The starting design was a nanobody of 115 residues, set against a largely helical face of a TetR family transcriptional regulator C-terminal domain-containing protein from Streptomyces. Nothing was measured at the bench: every structure and effect described here came from prediction.

Target sequence: GTDVTMLAAEGLSATERLRAHFAAQASRTSTTGVEYGCLLMTMASEGPTVGDEVGDVVRRSLAAWVGVLAPVIEEGQRSGEITSQEPASDLAAFLIDAFEGAGLRGKATRDEDAAMRSLGLALNAIKA

Starting nanobody: QVQLQESGGGLVQAGGSLRLSCAVSGIIDDDYIMYWYRQAPGKQRELVAIISSDGGTGYADSAKGRFTISRDNTKNTVYLQMDNLKPEDTAVYYCNASEGADYYWGQGTQVTVSS

Residues are numbered sequentially along each chain, not by an antibody convention. The nanobody's Tyr35 (CDR1), Ile50 and Ser52 (CDR2) and framework Leu47 lay along the target helix running from Glu16 to Ala24. Leu47 also reached the target's Met6 and Ser27, and framework Tyr37 and Gln44 rested on Ser27 and Thr29, respectively. In CDR3, Ala101 met the target's Leu121 and Tyr103 covered Asp113 and Met116, while framework Trp105 hydrogen-bonded to Asp113. Each mutant was made from the best design so far, the incumbent, and compared with it.

With S52T in CDR2, the incumbent was predicted to be roughly matched as a binder. Threonine lay against the target's Glu16 as serine had, its extra methyl group finding no new partner. Elsewhere the nanobody's Ile33 and Asp61 picked up the target's Arg19 and Thr5, respectively, and Gln44 left Thr29. The starting design was retained.

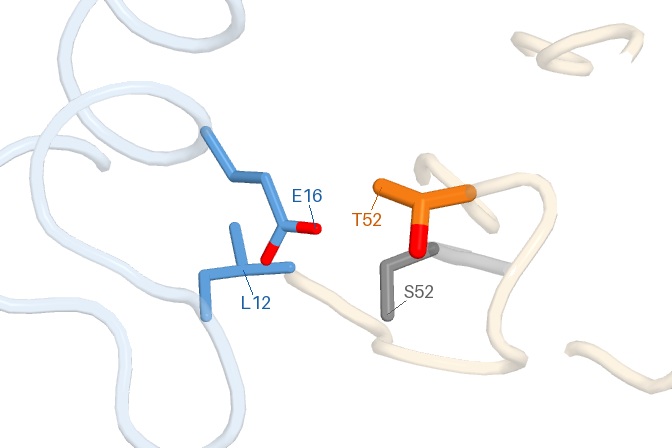
S52T beside the target's Leu12 and Glu16, with the old side chain gray, the new one orange and target residues blue. In every panel, a dashed line is a polar contact in that particular model; the text follows the consensus of the predictions, so the two can differ.

The next substitution was G56Y, also in CDR2, and the mutant was modelled as a far looser binder. Gly56 had just grazed the target loop at Gly11 and Leu12, whereas the tyrosine mutant had no reliable placement on the target. There may have been no room for a ring, or the CDR2 turn may have needed a backbone shape that glycine adopts more easily.

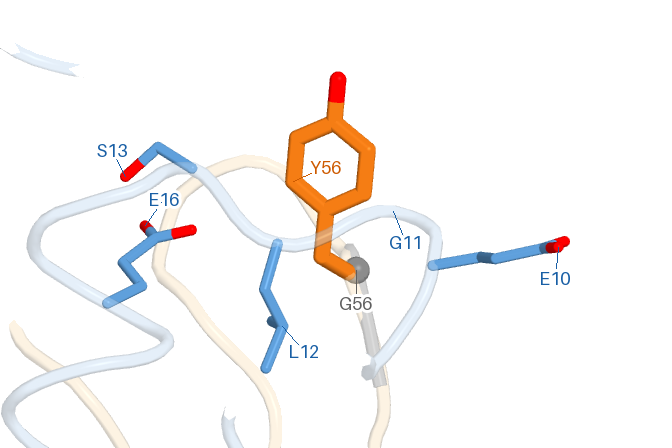
G56Y laid onto the earlier design's pose, near the target's Glu10, Gly11, Leu12, Ser13 and Glu16.

Relative to the incumbent, G58S with S98A was predicted to strongly disfavor complex formation. Gly58 in CDR2 had brushed the target's Met6, Ala9 and Leu12, and Ser98 in CDR3 had brushed Arg19. The mutant could not be positioned with confidence. Crowding at 58 and the loss of a hydroxyl at 98 were both possible causes, and could not be separated.

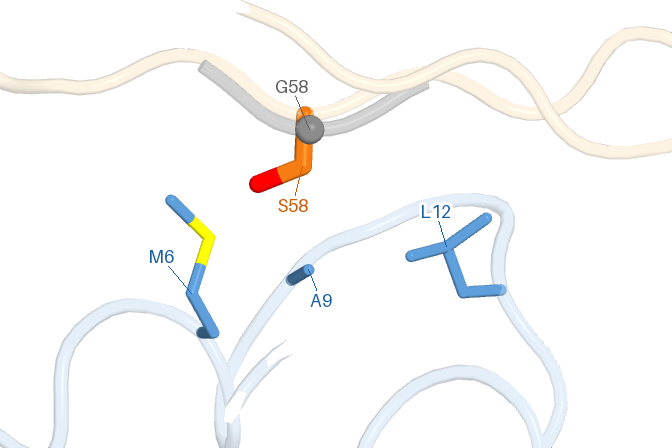
G58S with the target's Met6, Ala9 and Leu12.

The T57V mutant was expected to keep about the incumbent's affinity. Valine, a nonpolar near-copy of threonine, made the same glancing contact from CDR2 with the target's Ala9, Glu10 and Leu12, so the hydroxyl apparently mattered little. A salt bridge appeared between framework Arg45 and the target's Glu112 without evident benefit, and the substitution was not kept.

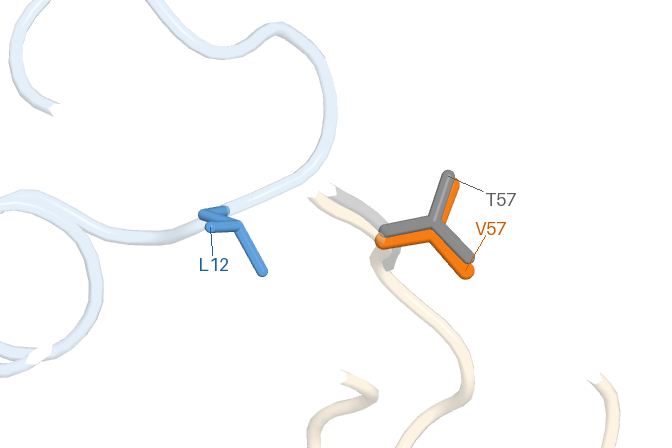
T57V next to the target's Leu12.

With S98D in CDR3, the incumbent was outperformed in predicted binding. Serine had hardly reached the target's Arg19, but aspartate formed a salt bridge with it, and this pairing of opposite charges probably explained the gain. Nearby, the backbone of Ala101 hydrogen-bonded to the target's Arg117 and Tyr103 to the backbone of Met116, while Gln44 left Thr29. This mutant became the incumbent.

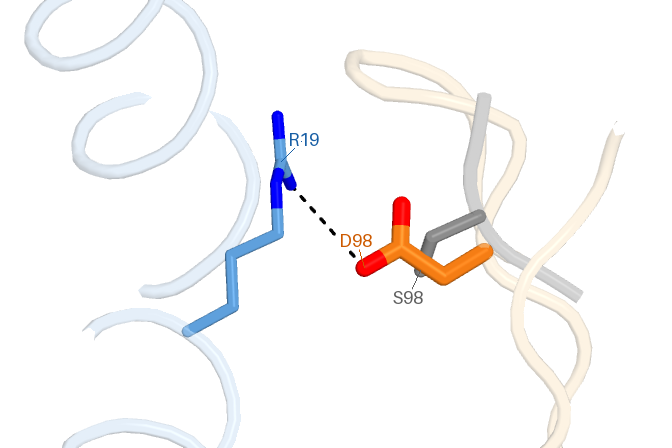
S98D and the target's Arg19.

I50Y and G100P were evaluated together, and gave a far looser binder in the prediction. Ile50 had sat on the target's Ala20, and Gly100 in CDR3 had skimmed Arg19 and Gly120; afterwards no dependable binding geometry emerged. Tyrosine may have been too bulky for a close fit over alanine, or proline may have distorted the loop.

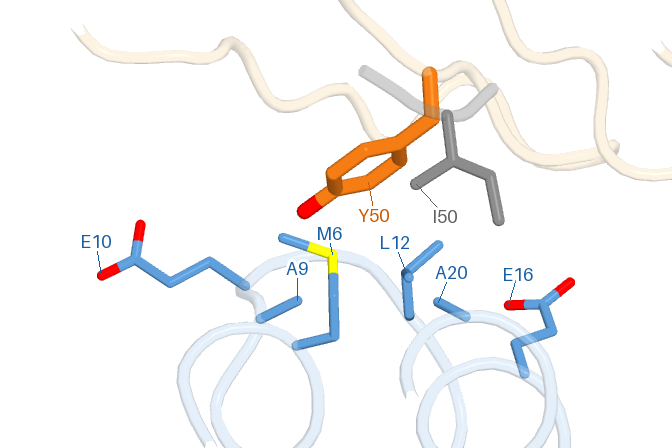
I50Y among the target's Met6, Ala9, Glu10, Leu12, Glu16 and Ala20.

Tried on the incumbent carrying Asp98, G56Y was computed to disfavor complex formation severely. Once more, a light touch on the target's Gly11 and Leu12 gave way to an uncertain placement of the nanobody. The improvement in CDR3 evidently could not compensate for tyrosine in this turn.

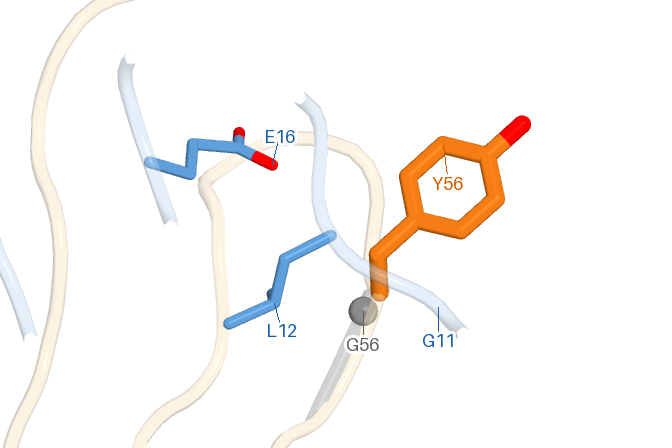
G56Y near the target's Gly11, Leu12 and Glu16.

The mutant combining D54S and D98S was expected to lose affinity. In CDR2, serine removed a negative charge that had sat close to the target's Glu16, and only grazed Gly11. Ser98 had no lasting partner in place of the Arg19 salt bridge. The nanobody's Ala101 traded its hydrogen bond to Arg117 for packing on Leu121, and Ile33 settled against Glu16. Any relief of repulsion at 54 was probably outweighed by the reversal at 98, although D54S was not tested alone.

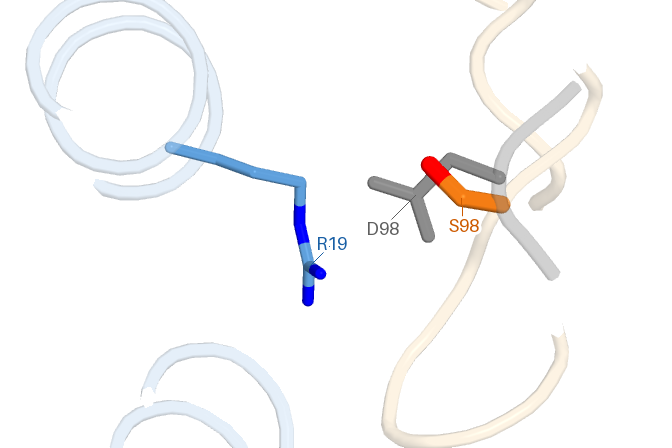
D98S and the target's Arg19.

With Y103L in CDR3, the incumbent was surpassed in modelled binding. Tyrosine had lain across the target's Asp113, Met116 and Arg117, hydrogen-bonding to Arg19 and the Met116 backbone. Leucine kept only the packing on Asp113 and Met116. The backbone of Leu47 regained its hydrogen bond to Ser27, and Ala101 rested on Leu121 instead of bonding to Arg117. The contacts did not readily explain the gain, though a smaller side chain may have let the surfaces seat better. Leu103 joined Asp98 in the new incumbent.

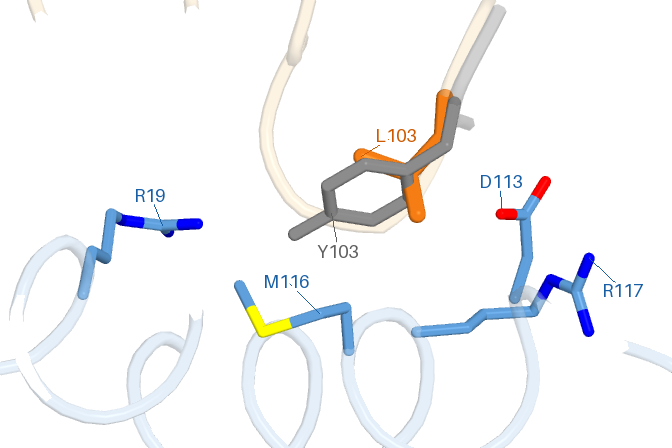
Y103L with the target's Arg19, Asp113, Met116 and Arg117.

The pairing of D98Y with L103I was predicted to produce a much looser binder. Tyr98 leaned on the target's Arg19 and Met116 but could form no salt bridge. Ile103 touched Arg117 as well as Asp113 and Met116, while framework Tyr37 lost Ser27. The added packing apparently did not make up for the missing charge pair, and isoleucine's branching close to the backbone may also have fitted poorly.

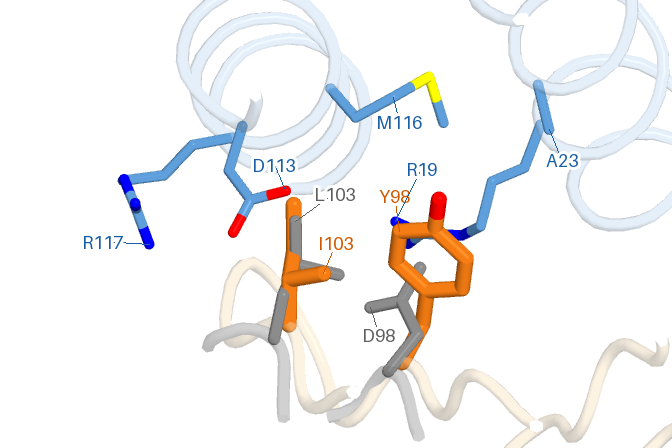
L103I and D98Y with the target's Arg19, Ala23, Asp113, Met116 and Arg117.

Relative to the incumbent, D98N seemed to disfavor complex formation in the model. Asparagine, similar in shape to aspartate but neutral, reduced the salt bridge with the target's Arg19 to a hydrogen bond, suggesting that charge mattered in this setting. The nanobody's Tyr37, Ile50 and Ser52 also lost hold of Ser27, Leu12 and Glu16, respectively, and Asp61 approached the like-charged Asp3 of the target.

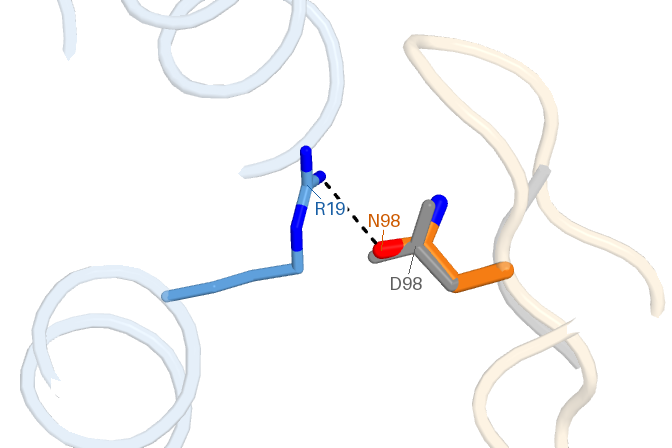
D98N facing the target's Arg19.

The mutant carrying I33M and D98Y was computed to lose affinity. Ile33 in CDR1 had made only marginal contact with the target's Glu16 and Arg19; methionine packed against Glu16 alone. Tyr98 again exchanged the salt bridge for packing on Arg19 and Met116, a plausible cause of the loss, though methionine's share was unknown. The backbone of Arg45 also lost a hydrogen bond to the target's Ser27, and Ser52 left Glu16.

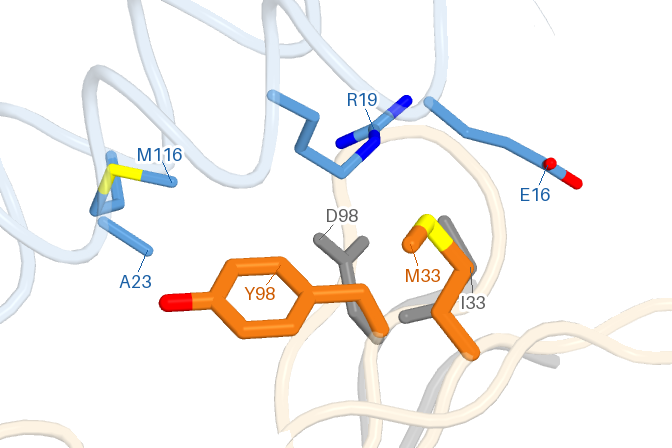
D98Y and I33M with the target's Glu16, Arg19, Ala23 and Met116.

With M34V in CDR1, the incumbent was approximately equalled in predicted binding. Neither methionine nor valine held any persistent contact with the target, consistent with a position that usually faces the nanobody's core. The incumbent kept Met34.

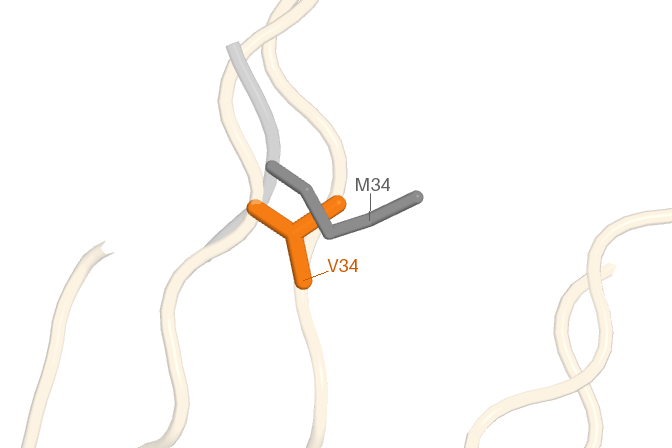
M34V, with no target residue close enough to be drawn.

I33Q was assessed alone, and the resulting mutant was modelled as a far looser binder. Glutamine packed on the target's Glu16, but did not engage Arg19 or gain a hydrogen bond. These contacts hardly accounted for so large a loss. Possibly a polar amide was poorly suited to lying beside the hydrocarbon stems of the two charged side chains.

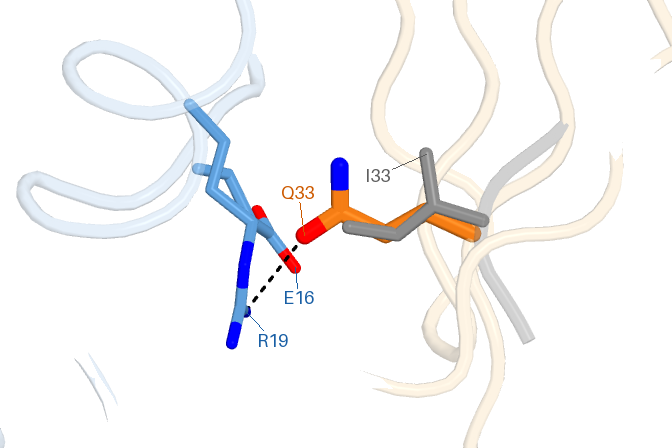
I33Q beside the target's Glu16 and Arg19.

Relative to the incumbent, I33L with D98N was predicted to favor complex formation. Leucine packed against both Glu16 and Arg19 of the target, which isoleucine had only brushed. Asn98 gave up the salt bridge and hydrogen-bonded to Arg19 through its backbone, as did Asp31 in CDR1. In CDR3, Glu99 gained a hydrogen bond to the target's Asn124 and Ala101 packed on Arg117, while Tyr37 and Arg45 lost Ser27 and Ile50 lost Leu12. Because D98N alone had weakened predicted binding in the same incumbent, Leu33 made the difference, perhaps by holding Arg19 where the backbone could reach it. Whether leucine would have done better still with Asp98 was not tested. Both substitutions were kept.

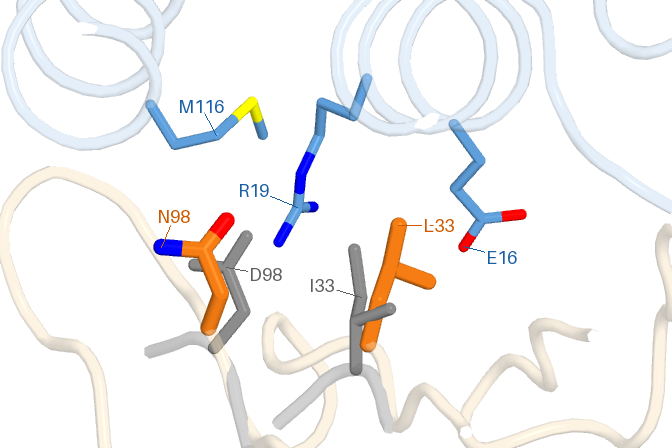
I33L and D98N with the target's Glu16, Arg19 and Met116.

That mutant was the best design overall. It differed from the start by I33L, S98N and Y103L, had a confidently modelled interface, and was predicted to bind far better.

Final nanobody: QVQLQESGGGLVQAGGSLRLSCAVSGIIDDDYLMYWYRQAPGKQRELVAIISSDGGTGYADSAKGRFTISRDNTKNTVYLQMDNLKPEDTAVYYCNANEGADLYWGQGTQVTVSS

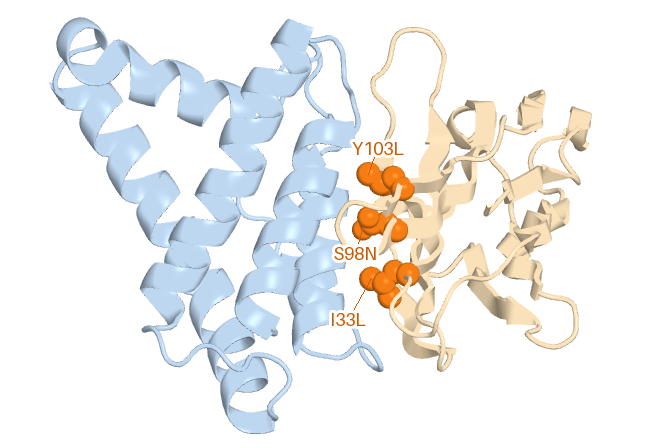
The whole final complex, with the target pale blue, the nanobody pale orange and the side chains that differ from the start shown as orange spheres.

The predictions favored a binder organized around the target's Arg19. They preferred leucine at nanobody position 33, spanning Glu16 and Arg19, and a compact polar residue at 98: aspartate for a salt bridge when 33 was isoleucine, with asparagine serving alongside Leu33. Over the target's Asp113, Met116 and Arg117, they preferred leucine to tyrosine at 103. The nanobody's Tyr35, Leu47 and Ile50 covered the small nonpolar patch of Ala20, Ala23 and Ala24, and Ala101 met Leu121. Polar links ran from its Trp105 to Asp113, Glu99 to Asn124, Asp61 to Thr5 and Arg45 to Glu112, although none was tested directly.

The predictions argued against tyrosine at 56 and glutamine at 33, and less directly against tyrosine at 98, which was only tried in pairs. The combinations G58S with S98A, I50Y with G100P, and D98Y with L103I were also strongly disfavored, while conservative changes at 34, 52 and 57 offered little. The nanobody's Asp54 and Asp61 remained near the target's like-charged Glu16 and Asp3, and whether removing those charges would improve predicted binding was left open.